# Designing a minibinder against a DUF2200 protein

The target is a DUF2200 domain-containing protein from Bacillota.

Target sequence: MDNEKIFGMDFAKVYRLLLNKAEKKNRTKQEVDTVTCWLTGYEQEQLDEMMGRSLTYAEFFQNAPALQEKRELVKGVVCGVRVEAVEDPLMRSIRCLDKLVDELAKGKSMDKILKRK

Starting binder: GVEELLSKFFDAMERFLNEVDDSVSSEQFRKLRRQAVVDFIKENPEETEAVFGEVLDDDEFIVKMRRAARPYGFFFFDLTFDVLQ

The predicted pose of the binder on its target:
């Protein structure tokens, strides 16, 4: 029930929580944007445009051109949840981004985050 | 019960996110969000005490709410609570 509520929330507002998590640990918006673009296949300019308009969190992920391919590369635990074990494709995609931002917050280098196998 | 309290808290945090000024700094954003948690406790004292069996401050509330949310898989709370640590 409450997981479904997140699907309809405004992308820019939820993304602000992710930015804040990374920035609290001295990572930058540019680094968060980079991992987000890597995961989704959006260009930086597309991400900037989407931040400025009314867009649901679900719509953000559903239109992402590289997500099906890239999310298979994201594995591990975030907040007690194993990302690759999440059955719902939309929620898995959300948790993939959550995992990448968590790695930033925990000090992992951009090279290691982006060169996952 | 606990599920109703979690739902109320979700609604309160969503309202905060929709209302907070987009231009505030990351630091000010965290302060305002903490205040939204404090306000929620003040507005729902009987409900929180009924669920947790005691009167809680904001730090205790955050810890207990994070723990209470885990069985329900509430992603929004996970993200919110990670930032509050």
């Amino acid at each position: 029930m409450d997981n479904e509520k997140i699907f309809g929330m405004d992308f820019a507002k939820v993304y602000r929580l992710l930015l804040n998590k990374a920035e609290k640990k001295n990572r930058t918006k540019q680094e968060v944007d980079t991992v987000t673009c890597w995961l989704t296949g959006y260009e930086q300019e597309q991400l900037d445009e989407m931040m400025g308009r009314s867009l649901t969190y679900a719509e953000f992920f559903q239109n992402a051109p590289a997500l099906q391919e890239k999310r298979e590369l994201v594995k591990g635990v975030v907040c007690g949840v194993r990302v690759e074990a999440v059955e719902d494709p939309l929620m898995r995609s959300i948790r993939c981004l959550d995992k990448l931002v968590d790695e930033l917050a925990k000090g992992k280098s951009m090279d290691k985050i982006l060169k996952r196998k | 019960g606990v599920e109703e309290l979690l739902s109320k808290f979700f609604d309160a945090m969503e309202r905060f996110l929709n209302e907070v000024d987009d231009s505030v700094s990351s630091e000010q954003f965290r302060k305002l969000r903490r205040q939204a948690v404090v306000d929620f406790i003040k507005e729902n004292p009987e409900e929180t005490e009924a669920v947790f069996g005691e009167v809680l401050d904001d730090d205790e509330f955050i810890v207990k709410m994070r723990r209470a949310a885990r069985p329900y898989g509430f992603f929004f709370f996970d993200l919110t609570f990670d930032v509050l640590q």

Every structure and outcome here comes from computation, not measurement.

## Step 1

Q: What happens when the starting binder, our first parent, takes F77K in helix 5?

A: The calculation strongly disfavors it. F77 has no stable target contact, yet with lysine no reliable complex is predicted. Lost contacts cannot explain this; perhaps a charge is poorly tolerated among the neighboring aromatic rings.

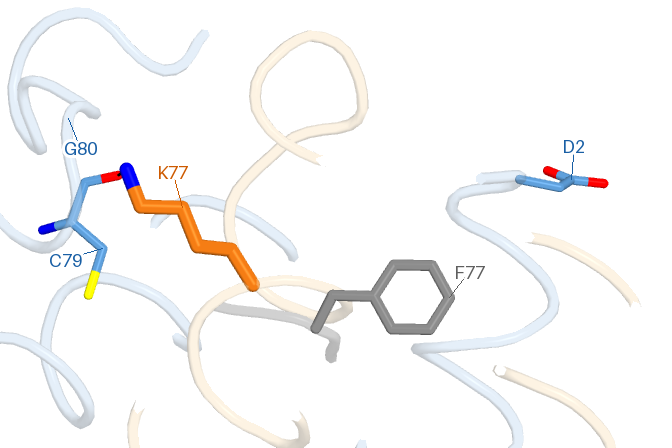
F77K near target D2, C79 and G80, with the old side chain gray, the new one orange and target residues blue. Throughout, dashed lines are the polar contacts of just the one model drawn; the discussion ignores those that don't recur across predictions.

## Step 2

Q: How do E3F in helix 1 and the loop substitution D22Y fare together?

A: They are heavily disfavored, and the binder's placement becomes uncertain. E3 only grazes target M1, but D22 forms salt bridges with target K13 and R16. Tyrosine cannot supply that charge, though either substitution could be responsible.

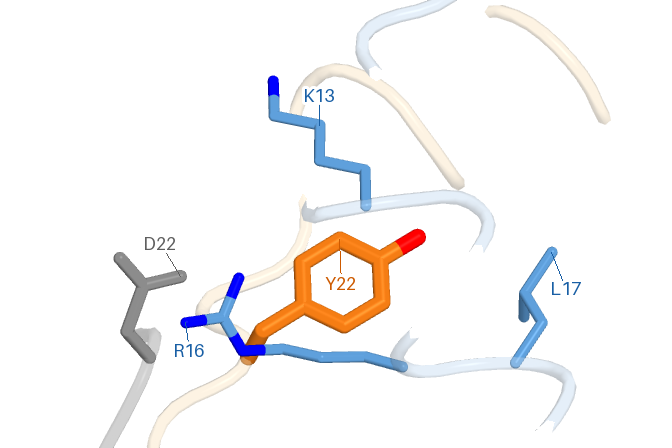
D22Y beside target K13, R16 and L17.

## Step 3

Q: What about E14K in helix 1 with V20E in the following loop?

A: The pair is strongly disfavored and yields no dependable pose. In the parent, E14 rests against target M9, while V20 brushes target K13 and R16. Both substitutions alter charge, and their effects cannot be separated.

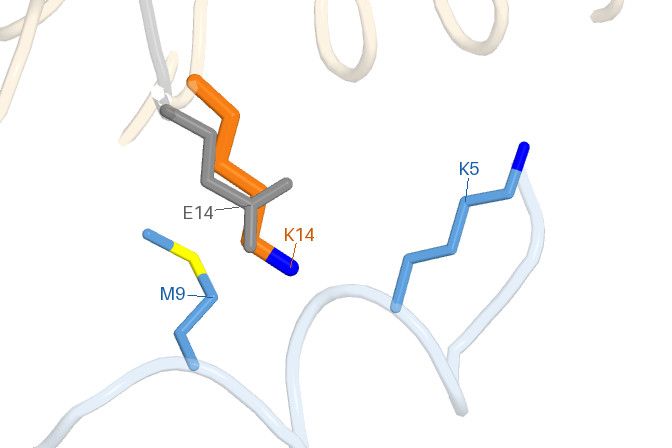
E14K with target K5 and M9.

## Step 4

Q: Suppose we make two loop substitutions, D22E and F74N?

A: The calculation strongly favors them, and this becomes the parent. E22 keeps the backbone hydrogen bond to target R16 but not the salt bridges. F74 lay against target D2, whereas N74 lightly touches target D2, N3 and R95, polar surroundings that may suit an amide.

Nearby, binder G73 gains a backbone hydrogen bond to target R95, and binder F75 and F77 meet target Y57 and M1, respectively. Neither substitution can be credited alone.

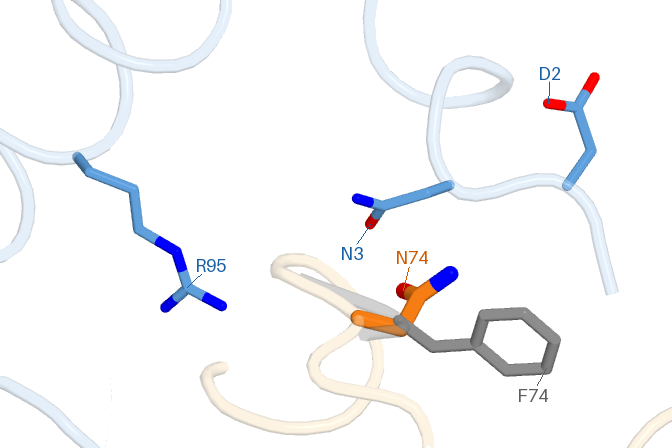
F74N among target D2, N3 and R95.

## Step 5

Q: Does removing a loop charge with D21Q matter?

A: The calculation is essentially indifferent, so D21 stays. Glutamine preserves the backbone hydrogen bond to target R16, suggesting that the charge is dispensable, although binder E22 loses its own bond to that arginine.

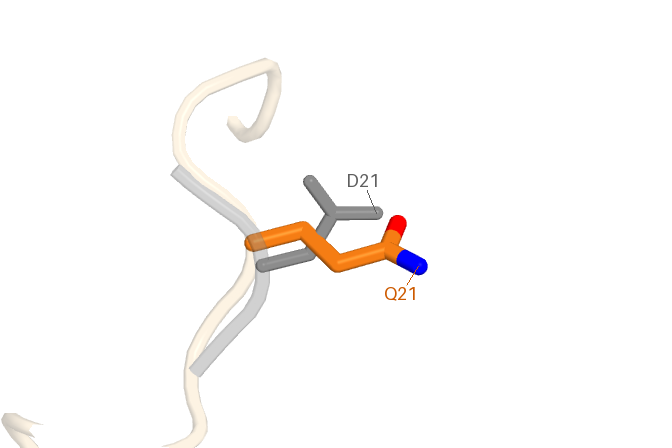
D21Q, with no target residue near enough to draw.

## Step 6

Q: What does L84W do at the end of helix 5?

A: It is disfavored. L84 skims target K24, and W84 makes a backbone hydrogen bond to it. However, binder D82 trades packing against target K21 for C79, so the bulky ring may shift how the helix sits.

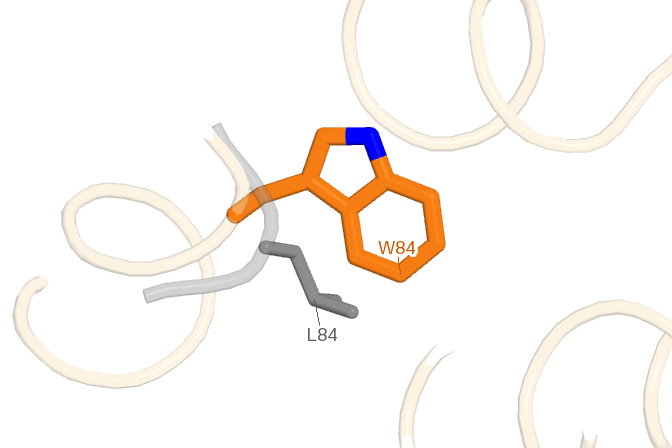
L84W, with no target residue within drawing range.

## Step 7

Q: How does the loop substitution V20H fare with D78M in helix 5?

A: The combination is strongly disfavored, with no trustworthy placement of the binder. V20 hardly reaches target R16, whereas D78 lies against target C79 and pairs with target R95. Methionine cannot form that salt bridge, a plausible cost, though the histidine may contribute.

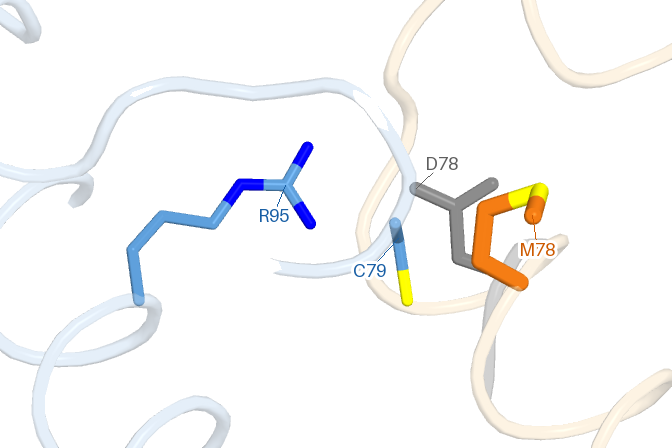
D78M beside target C79 and R95.

## Step 8

Q: What follows from E14P in helix 1?

A: The calculation heavily disfavors it. E14 makes a salt bridge with target K5 and packs against M9; proline holds neither. Binder D21, E22 and V24 also lose their backbone hydrogen bonds to target R16. Lacking a backbone NH, proline probably distorts the helix and displaces the loop beyond it.

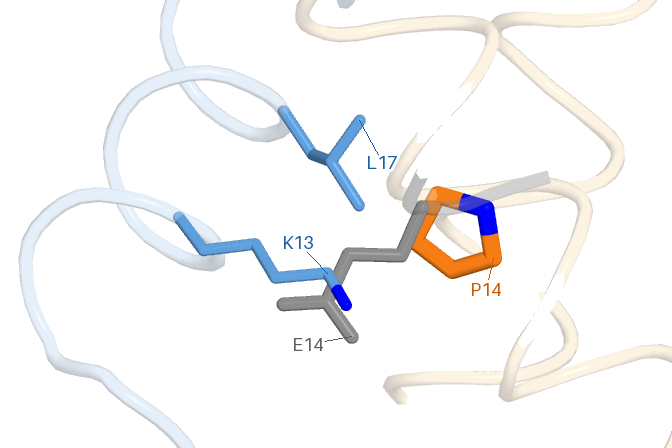
E14P with target K13 and L17, the old binder overlaid on the new pose.

## Step 9

Q: And N18R, further along helix 1?

A: It is strongly disfavored. N18 has only a glancing contact with target K13, while arginine hydrogen bonds with target K5 and K13 and lies along M9. Meanwhile, binder S26 loses its bond to target N20, and binder R30 its packing against target N20 and K24. The local gains seem to come at helix 2's expense.

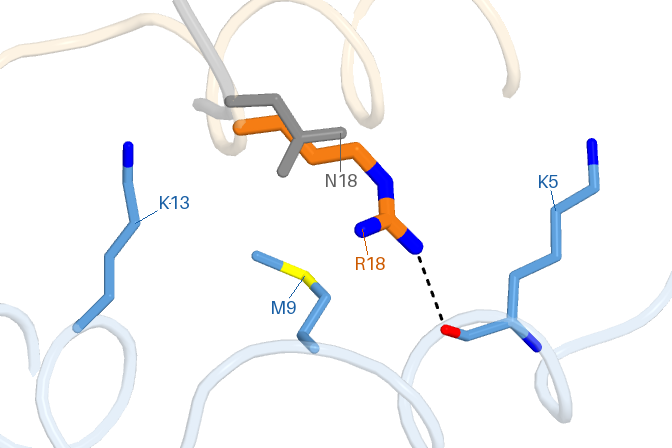
N18R with target K5, M9 and K13, the old binder overlaid on the new pose.

## Step 10

Q: What comes of E4D in helix 1 with F77L in helix 5?

A: The pair is strongly favored by the calculation, and both carry forward. Position 4 has no lasting target contact either way, and L77 meets target M1 as phenylalanine did. Binder N74 now also packs against that methionine, Y72 gains a backbone hydrogen bond to target N3, and D11 pairs with target K5.

Leucine stays nonpolar, unlike the earlier lysine, and may fit better than a ring, but its contribution is not isolated.

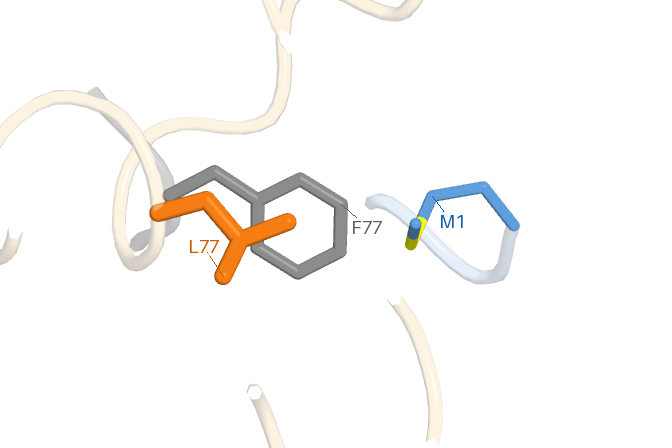
F77L next to target M1.

## Step 11

Q: Do S7K in helix 1 and E54G in a loop make a difference?

A: They are neither favored nor disfavored, and the parent stands. K7 packs against target M1, which serine only grazed, but binder L6 loses its contact there, perhaps an even exchange. Position 54 makes no persistent target contact in either form.

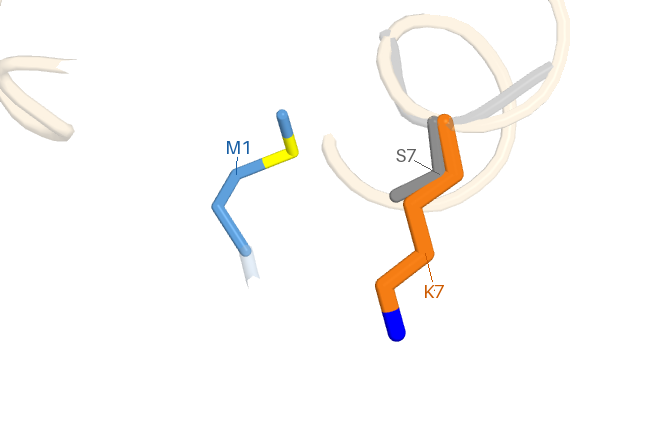
S7K next to target M1.

## Step 12

Q: How is F76M in helix 5 received?

A: The calculation strongly disfavors it. F76 spans target I6, M9 and L17, while methionine reaches only the first two. This hydrophobic patch appears to prefer a broad, rigid ring to a flexible chain.

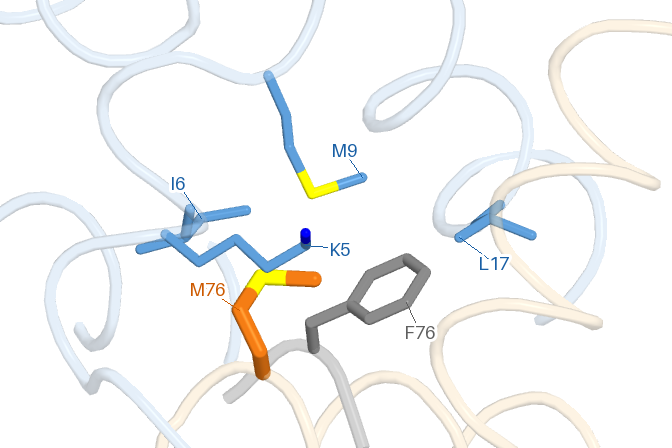
F76M among target K5, I6, M9 and L17.

## Step 13

Q: What if helix 5 takes V83A?

A: This is disfavored. Valine nestles against target L17, N20 and K21. Alanine keeps only the backbone hydrogen bond to target K24, presumably because a single methyl group cannot fill the space.

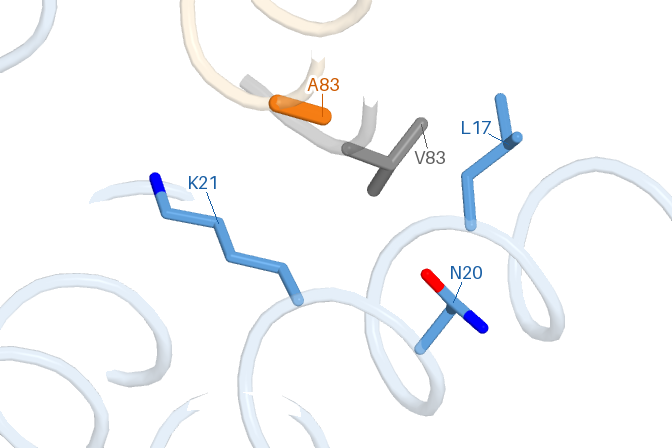
V83A facing target L17, N20 and K21.

## Step 14

Q: Where does R33L in helix 2 lead?

A: It is favored by the calculation and joins the parent. R33 hydrogen bonds to target N20, while leucine merely brushes target L17. Binder R30 now makes the hydrogen bond to N20 and packs against target K24. Removing one arginine may free its neighbor to settle onto the target.

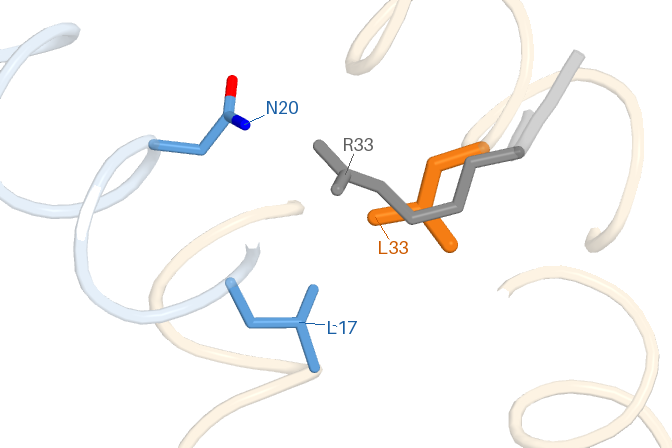
R33L near target L17 and N20.

## Step 15

Q: Back in helix 5, what does V83M do?

A: It is heavily disfavored. Methionine retains valine's packing against target L17, N20 and K21 and the backbone bond to K24, so the contacts leave the result unexplained. Taken with alanine, it suggests a preference for valine's size and branched shape.

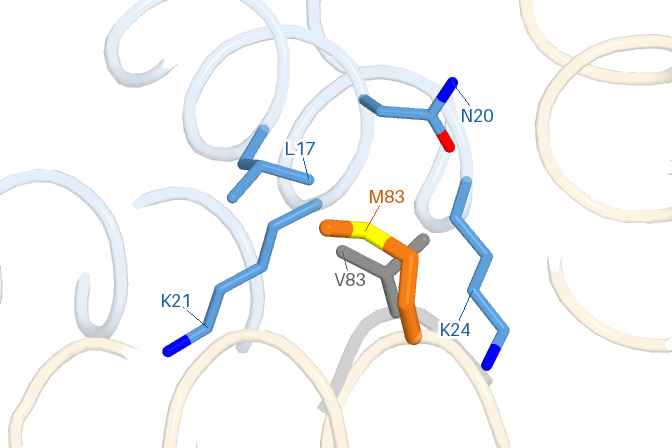
V83M with target L17, N20, K21 and K24.

## Step 16

Q: What happens with E22D in the loop and L32N in helix 2?

A: The calculation strongly disfavors the pair. D22 keeps the backbone bond to target R16 and adds salt bridges with K13 and R16, but contacts with target M1, N3 and M9 are lost elsewhere. Neither L32 nor N32 steadily touches the target. Asparagine might weaken the binder's own fold, although the substitutions are not tested separately.

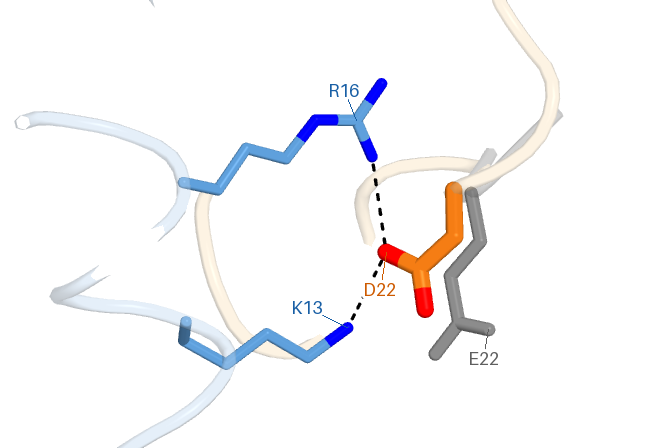
E22D beside target K13 and R16.

## Step 17

Q: How do F10V in helix 1 and F29L in helix 2 compare with the parent?

A: They come out about level and are not kept. V10 retains target K5 but loses M9, and L29 retains target R16 but loses L17 and N20. Binder S26 regains a backbone hydrogen bond to target N20, which may partly compensate.

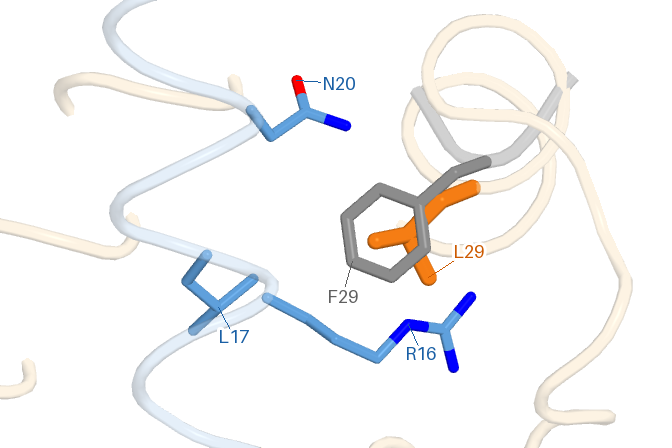
F29L facing target R16, L17 and N20.

## What this target wants

The best design comes from step 14. It carries E4D, D22E, R33L, F74N and F77L, has a confidently predicted interface, and is strongly favored over the start.

Final binder: GVEDLLSKFFDAMERFLNEVDESVSSEQFRKLLRQAVVDFIKENPEETEAVFGEVLDDDEFIVKMRRAARPYGNFFLDLTFDVLQ

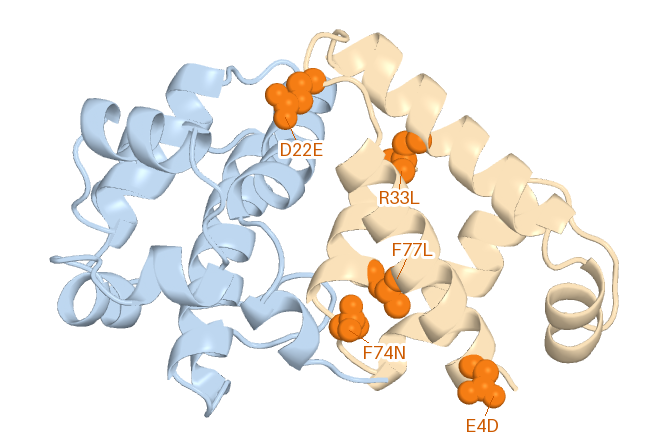
The final complex, with the target pale blue, the binder pale orange and side chains that differ from the start as orange spheres.

The predictions favor a hydrophobic face on binder helix 5. F75 packs against target I6, Y57 and I94, while F76, L79 and V83 gather around target L17. Phenylalanine is preferred to methionine at 76, and valine to both alanine and methionine at 83. Beside target M1, the favored design places polar N74 and nonpolar L77.

Around this face, it keeps acidic side chains opposite basic ones: binder D11 and E14 with target K5, D78 with target R95, and D82 with target K21. The binder loop at 21, 22 and 24 holds target R16 through backbone hydrogen bonds. In helix 2, leucine is favored at 33, with R30 engaging target N20 and K24.

The predictions argue against lysine at 77, proline at 14, arginine at 18 and tryptophan at 84. They also caution against judging a substitution by its new contacts alone, since a local gain can accompany losses elsewhere on the interface.